Mutational analysis of a minibinder against a TubC N-terminal docking domain-containing protein

The target is a TubC N-terminal docking domain-containing protein from unclassified Variovorax.

Target sequence: MSPVEICRAIYAAGMTVRADGAELVLKPADRLTPPLRELLVAHKPELIKFLRDAEHTAAELIEAALRVCDQFGDSEDARRQMRTECLRTPLHMRTDLLDHFKRGGA

Starting binder: NKLKDEKISLEEVKAILKKQMKKILKRYGVDDLDEFEFEEILEEFLEEYKEEFRENGGKIKKADAHRIFRRFYLYMLRKAPEIQAERAQ

Backbone model:
């Protein structure tokens, strides 16, 4: 099960997830079911790396988004807005967003 | 491309965004929203664009509308997790 799928399962259970150092922080933790806990334990290092990597790939994401802006002749204000919105994207969604922009953002 | 001069109304944009929203939400496991919930989300997002349409006689160029489509995709990536969390509570 991929880190993206695990994050989706966490959100579907009514929780949020973030990395804090070497730990995962889930809120509210009382919604954590035994099957989901087993998945998190089995994939913890991979999930933490995934979330941290998403924080560190901001430049690649923004570059891809701005290439789409170039295709449509966006104004400087529109480009600044796009940069801001990319940085607001939840970490676990950023791979999907990058793929979306690499496909032309349609 | 001649299609960049073609124009689109706010209502046409809403129809396109609704289709996009359904695809995104289905991908993230949310497929039980009713039509009122869809309309509420669309109205919230489109509020900031109403002036642009009004200033342009109700329609904008499709090339300019693509900016709105791209912005909506990012909006939905933030909104979908919030919807999941709310429905689980």
């Amino acid at each position: 099960m991929s880190p993206v799928e695990i994050c989706r399962a966490i959100y579907a259970a009514g929780m949020t997830v973030r990395a804090d150092g070497a730990e995962l922080v889930l809120k509210p933790a009382d919604r954590l079911t035994p099957p989901l806990r087993e998945l998190l334990v089995a994939h913890k290092p991979e999930l933490i790396k995934f979330l941290r990597d998403a924080e560190h790939t901001a430049a690649e994401l923004i570059e891809a988004a701005l290439r789409v802006c170039d295709q449509f002749g966006d104004s400087e204000d529109a480009r600044r807005q796009m940069r801001t919105e990319c940085l607001r994207t939840p970490l676990h969604m950023r791979t999907d967003l990058l793929d979306h922009f690499k496909r032309g953002g349609a | 491309n001649k299609l960049k001069d073609e124009k689109i109304s706010l209502e046409e944009v809403k129809a396109i965004l609704k289709k996009q929203m359904k695809k995104i939400l289905k991908r993230y496991g949310v497929d039980d929203l009713d039509e009122f919930e869809f309309e509420e989300i669309l109205e919230e997002f489109l509020e900031e664009y109403k002036e642009e349409f009004r200033e342009n006689g109700g329609k904008i160029k499709k090339a300019d509308a693509h900016r709105i489509f791209r912005r909506f995709y990012l909006y939905m990536l933030r909104k979908a997790p919030e919807i999941q969390a709310e429905r689980a509570q």

None of these binders has been made or assayed, and all structures and binding effects are predictions.

The D5G/K19E/Q84D variant is predicted to leave the stability of the complex about unchanged. Binder positions 5 and 19 have no consistent target contact before or after mutation. In helix 3, Gln84 rests against target Tyr11 and Ala12, and Asp84 gives up these contacts, suggesting that they contribute little here. The starting design remains the running best.

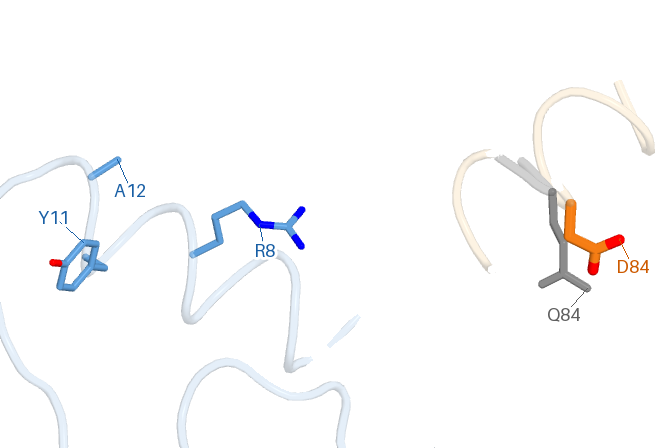
Q84D is shown near target Arg8, Tyr11 and Ala12, with the old side chain gray, the new one orange and target residues blue. These views use one predicted model apiece and draw its polar contacts as dashes; the description keeps to bonds found in a majority of the models.

R78A, in helix 3, is predicted to destabilize the complex and is dropped. Binder Arg78 forms a salt bridge with target Glu85 and lies against target Arg88 despite their like charges. The variant cannot be placed reliably on the target, possibly because alanine offers nothing to replace those contacts.

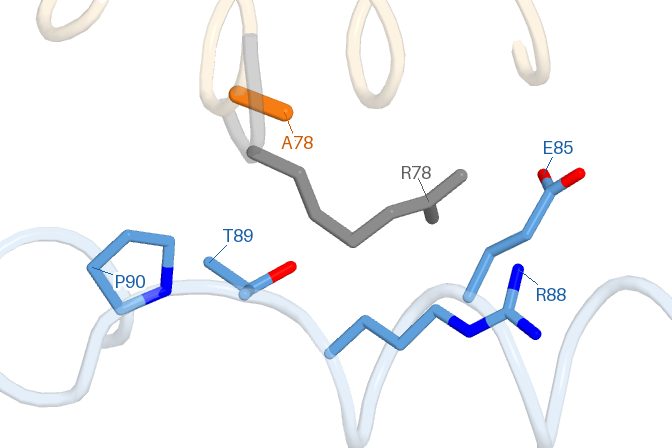
R78A is shown with target Glu85, Arg88, Thr89 and Pro90.

For Y49W/A63I/R78K/A88S, the prediction is a destabilized complex, and the starting design stays. Binder Tyr49 has no stable target contact, while Ala63 and Ala88 only graze the surface. Lysine keeps the charge at position 78 but has less reach than arginine. With the binding mode uncertain, no single mutation can be blamed.

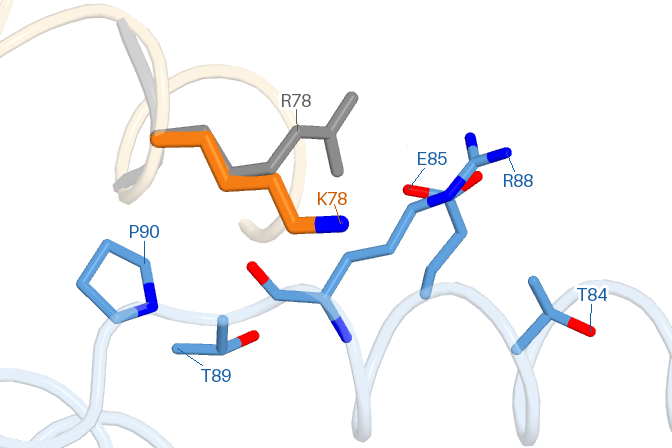
R78K is shown near target Glu85 and Arg88, with the variant superimposed on the earlier design's pose.

R27K, in helix 1, is predicted to stabilize the complex and becomes the running best. Both side chains form a salt bridge with target Asp96, but only arginine also sits close to the positively charged target residues Arg8 and Arg103. Lysine plausibly preserves the attraction while easing the repulsion present in this pose.

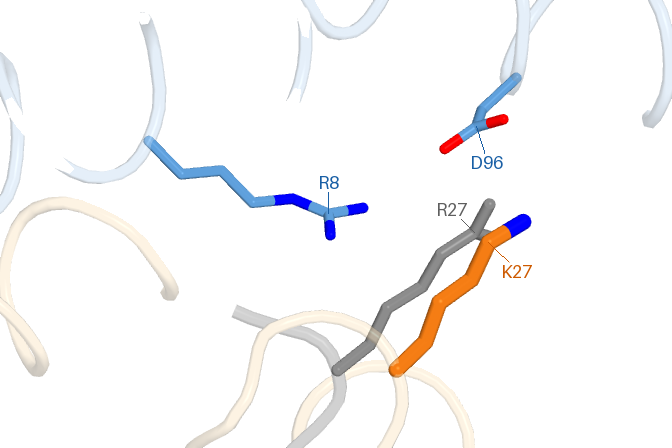
R27K is shown with target Arg8 and Asp96.

Together, R70H/L74K/L77A are predicted to destabilize the complex severely and are discarded. In the running best, binder Arg70 pairs with target Asp74, while binder Leu74 and Leu77 cover a largely nonpolar patch that includes target Met82, Met93, Leu97 and Phe101. The variant has no well-defined binding mode. Removing a salt bridge, bringing a charge to the patch and shortening a leucine could each contribute.

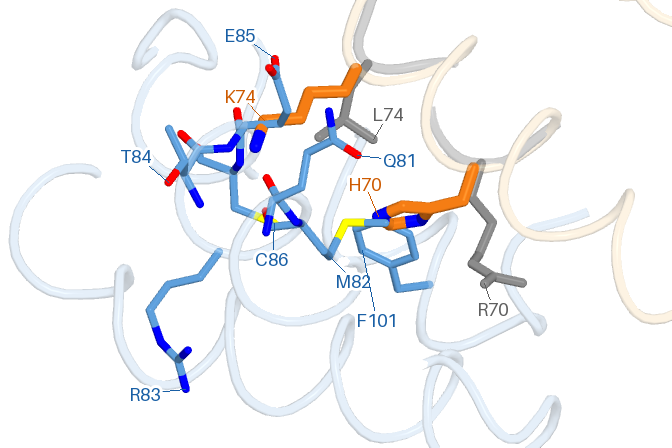
R70H and L74K are shown near target Met82, Glu85 and Phe101, with the variant superimposed on the earlier design's pose.

L77R alone is predicted to destabilize the complex strongly, so leucine stays. Binder Leu77 sits against target Met93 and Leu97, whereas the arginine variant finds no reliable placement. A longer, charged side chain probably fits poorly against these nonpolar residues, which cannot compensate it for lost water.

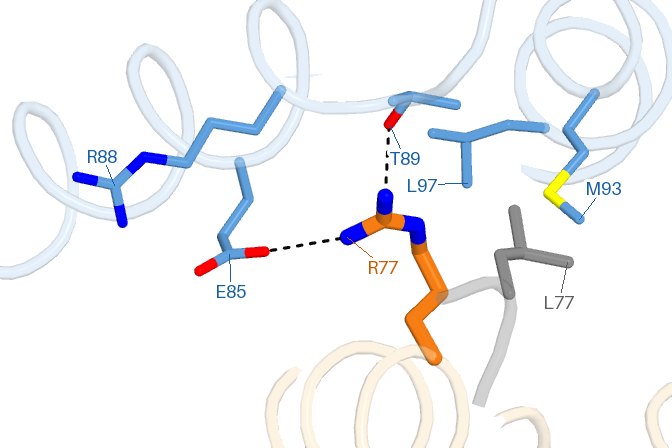
L77R is shown with target Glu85, Arg88, Thr89, Met93 and Leu97.

Further along helix 3, P81V is predicted to stabilize the complex and is carried forward. Valine keeps the proline's contacts with target Tyr11 and Met93 and adds target Pro90. Elsewhere, binder Arg71 gains a salt bridge to target Glu85. Broader nonpolar contact may explain the gain, as may restoring a backbone amide hydrogen within the helix.

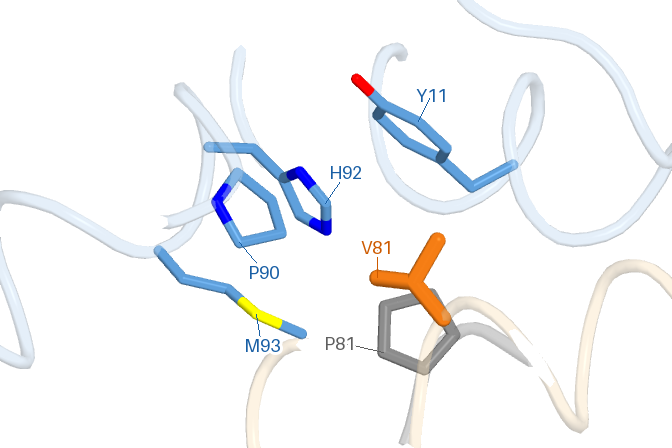
P81V is shown with target Tyr11, Pro90, His92 and Met93.

With H66E, the complex is predicted to be greatly destabilized, and the mutation is rejected. Binder His66, early in helix 3, lies against target Phe72, and the variant cannot be positioned with confidence. A carboxylate is probably a poor substitute for the histidine ring beside an aromatic surface.

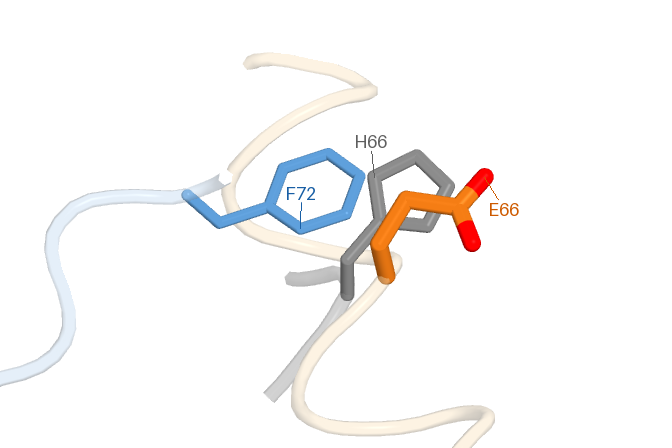
H66E is shown with target Phe72.

F69L is predicted to stabilize the complex substantially, giving a new running best. Binder Phe69 has no persistent target contact, and Leu69 only brushes target Ala106. The larger changes involve its helix 3 neighbors: His66 gains contact with target Ala106, and Arg70 with target Phe101 and Gly105. The smaller side chain may let the target's C-terminal end settle against the helix.

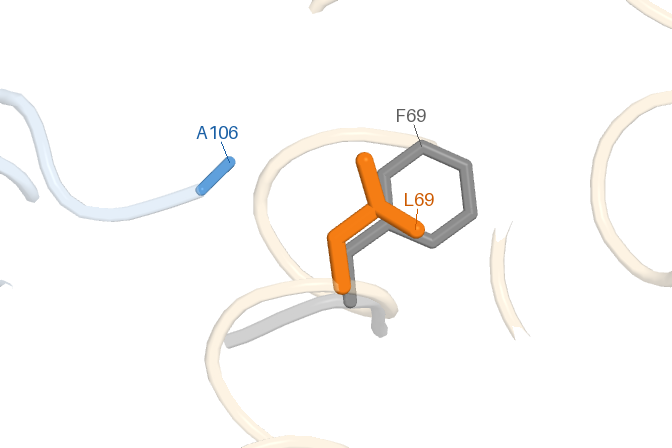
F69L is shown with target Ala106.

At the same position, L69Y is predicted to destabilize the complex sharply, and Leu69 is retained. Tyrosine still brushes target Ala106, but binder His66 and Arg70 lose target Ala106 and Gly105, respectively, and binder Arg71 loses a hydrogen bond to target Gln81. Both aromatic residues thus fare much worse than leucine, suggesting that a bulky ring here disturbs neighboring contacts.

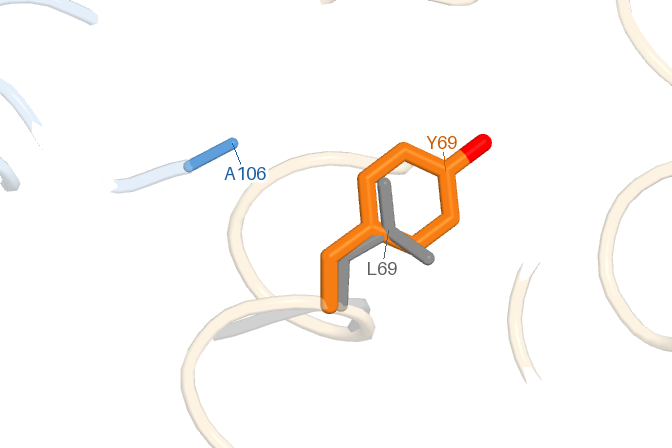
L69Y is shown near target Ala106, with the old binder superimposed on the new pose.

L74T is predicted neither to stabilize nor to destabilize the complex appreciably, so the running best keeps leucine. Binder Leu74 contacts target Met82, Glu85, Cys86, Leu97 and Phe101. Threonine retains only Glu85 and Leu97 but hydrogen-bonds to the glutamate, while binder Tyr73 gains contact with target Asp96. These additions may offset the lost nonpolar contact.

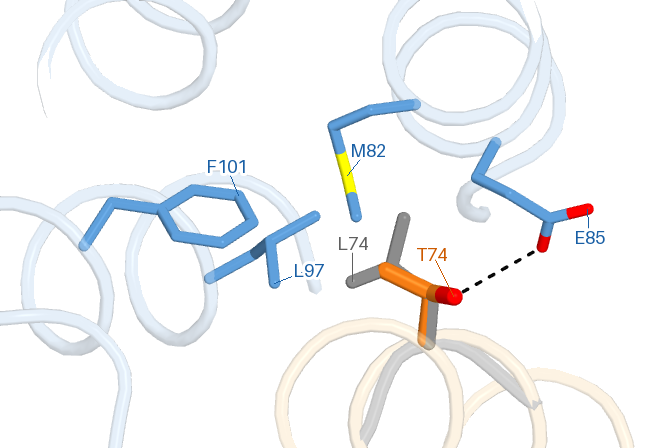
L74T is shown near target Met82, Glu85, Leu97 and Phe101, with the old binder superimposed on the new pose.

The reversion K27R has essentially no predicted effect on stability, and Lys27 stays. Either residue forms the salt bridge with target Asp96. Arginine now shows no close approach to target Arg8 or Arg103, so the earlier advantage of lysine appears to depend on the surrounding geometry.

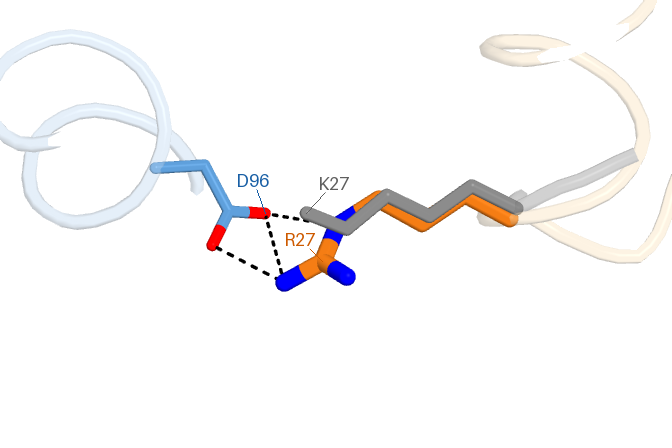
K27R is shown with target Asp96.

R78Q/Q84D/A85R, toward the end of helix 3, is predicted to stabilize the complex, and all three mutations are kept. Binder Gln78 gives up the salt bridge to target Glu85 but hydrogen-bonds to the backbone of target Arg88. Binder Asp84 pairs with target Arg8 and contacts target Ala12. Where Ala85 had no consistent contact, binder Arg85 lies along target Ala12 and Gly14 and hydrogen-bonds to the backbone of target Tyr11 and Met15. Binder Tyr28 also gains a backbone hydrogen bond with target Arg8. The contributions cannot be separated, and Asp84 makes no such salt bridge in the first variant, so its role seems to depend on context.

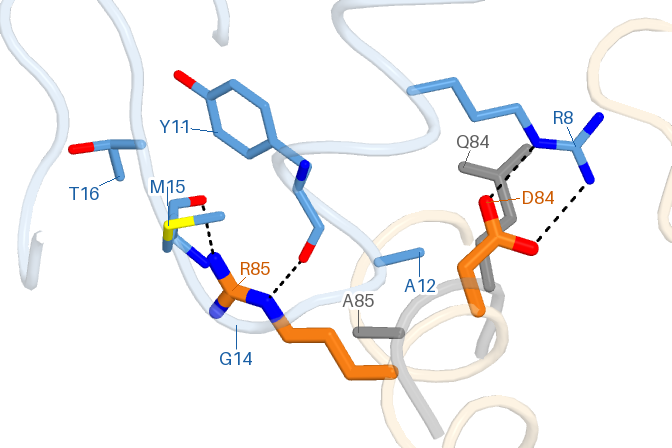
A85R and Q84D are shown near target Arg8, Tyr11, Ala12, Gly14 and Met15, with the old binder superimposed on the new pose.

For Y73N, a large destabilization is predicted, and tyrosine is retained. Binder Tyr73 spans target Leu97 and His100, whereas asparagine reaches only His100. Binder Leu74 also loses target Phe101, and binder Arg85 loses its hydrogen bond to target Met15. The broad aromatic ring probably helps seat helix 3 as a whole.

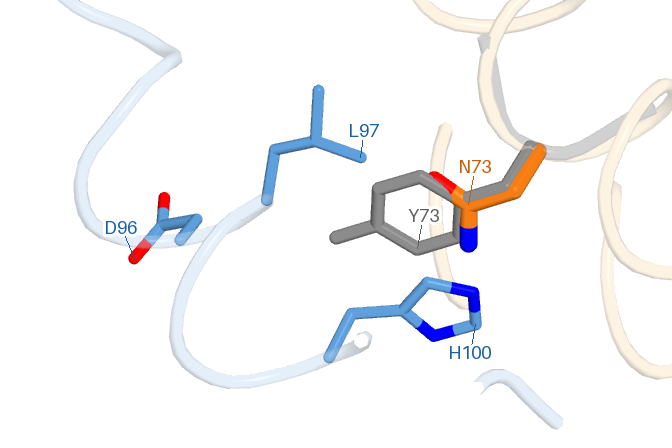
Y73N is shown with target Asp96, Leu97 and His100.

R67N is predicted to destabilize the complex and is not adopted. Both side chains only skim target Asp74 and Ala78, so the direct contacts do not explain the result. The cost may be indirect, as binder His66 and Arg70 lose contacts with the target's C-terminal Gly104, Gly105 and Ala106.

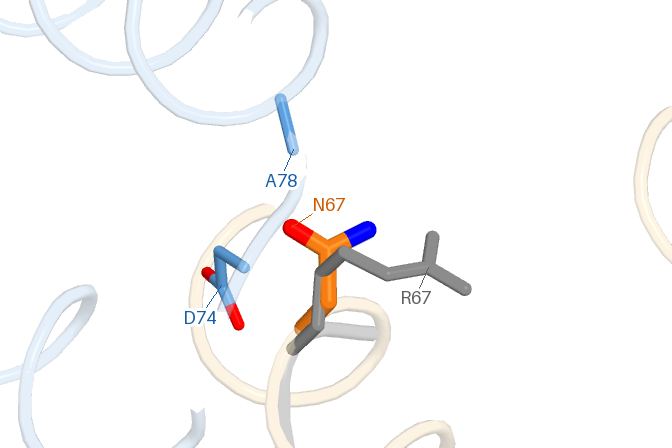
R67N is shown with target Asp74 and Ala78.

The Q20E/K27L/R71M/Y73I variant is predicted to destabilize the complex markedly and is discarded. Binder Glu20 loses the glutamine's glancing contacts, Leu27 cannot form the salt bridge to target Asp96, and Ile73 scarcely reaches target Leu97 and His100. Binder Met71 trades polar bonds for packing against target Gln81, Met82 and Glu85. Binder Tyr28 loses its interactions with target Arg8, Met93 and Asp96, although binder Arg70, Gln78 and Val81 gain contacts. A weaker hold around target Asp96 is a plausible cause, but no mutation is isolated.

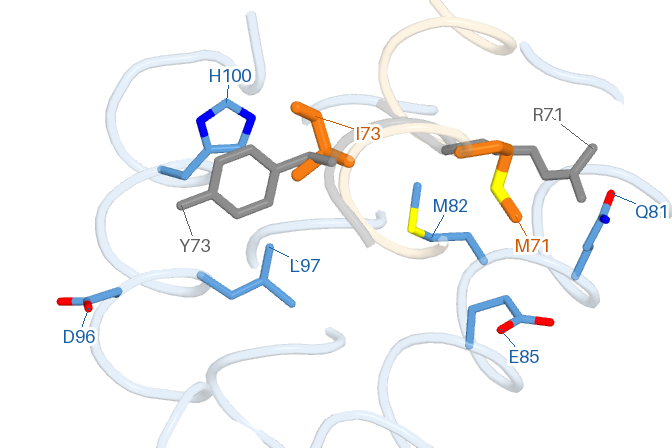
R71M and Y73I are shown with target Gln81, Met82, Glu85, Asp96, Leu97 and His100.

Combining K14R/V30L/R71F/L74T is predicted to stabilize the complex, and this variant becomes the running best. Binder position 14 still has no consistent contact, and Leu30, in a loop, lightly touches target Arg8. Binder Phe71 replaces the arginine's hydrogen bond and salt bridge with broad contact across target Ala78, Gln81, Met82 and Glu85. Binder Thr74 meets target Glu85 and Leu97, and binder Tyr73 gains a hydrogen bond to target Asp96. Since L74T alone is neutral in an earlier background, Phe71 is a plausible contributor, but the gain can be assigned only to the set.

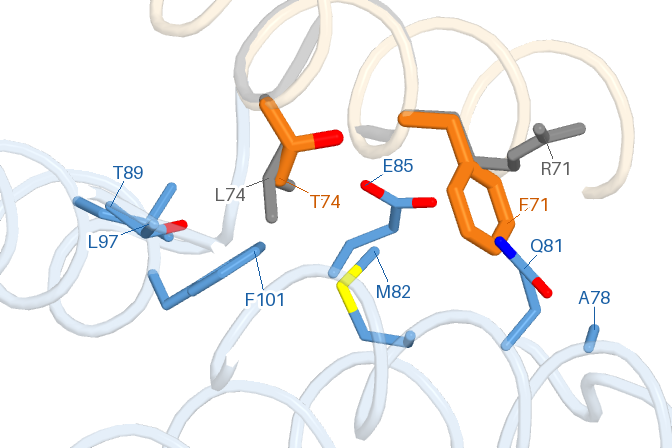
L74T and R71F are shown with target Ala78, Gln81, Met82, Glu85, Leu97 and Phe101.

The best design overall carries K14R/K27/V30L/F69L/R71F/L74T/R78Q/P81V/Q84D/A85R, where Lys27 comes from R27K. It is predicted to form a far more stable complex than the starting design, and its interface is modelled with confidence.

Final binder: NKLKDEKISLEEVRAILKKQMKKILKKYGLDDLDEFEFEEILEEFLEEYKEEFRENGGKIKKADAHRILRFFYTYMLQKAVEIDRERAQ

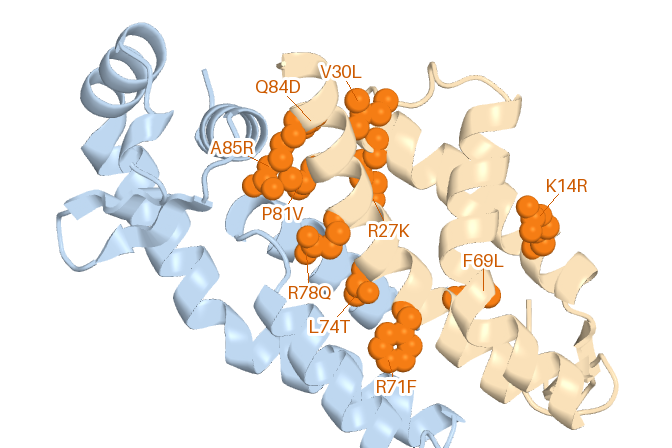
The whole final complex is shown with the target pale blue, the binder pale orange and side chains that differ from the start as orange spheres.

The predictions favor a binder whose helix 3 covers the target's nonpolar surface, with Tyr73 against target Leu97 and His100, Leu77 against target Met93 and Leu97, and Val81 against target Tyr11 and Met93. They also favor a histidine ring at binder position 66 beside target Phe72, and leucine at position 69. Position 74 accepts leucine or threonine, and phenylalanine at 71 is favored as part of a combination.

Around this core, the favored design uses polar anchors. Binder Lys27 (or arginine, depending on context) and Tyr28 engage target Asp96, and binder Arg70 pairs with target Asp74, with Arg67 alongside. As a group, binder Gln78, Asp84 and Arg85 supply hydrogen bonds to the target backbone and a salt bridge to target Arg8. The predictions disfavor glutamate at 66, asparagine at 67 or 73, an aromatic ring at 69, arginine at 77 and alanine at 78, as well as combinations that remove the salt bridge to target Asp74 or Asp96 while thinning the nonpolar core.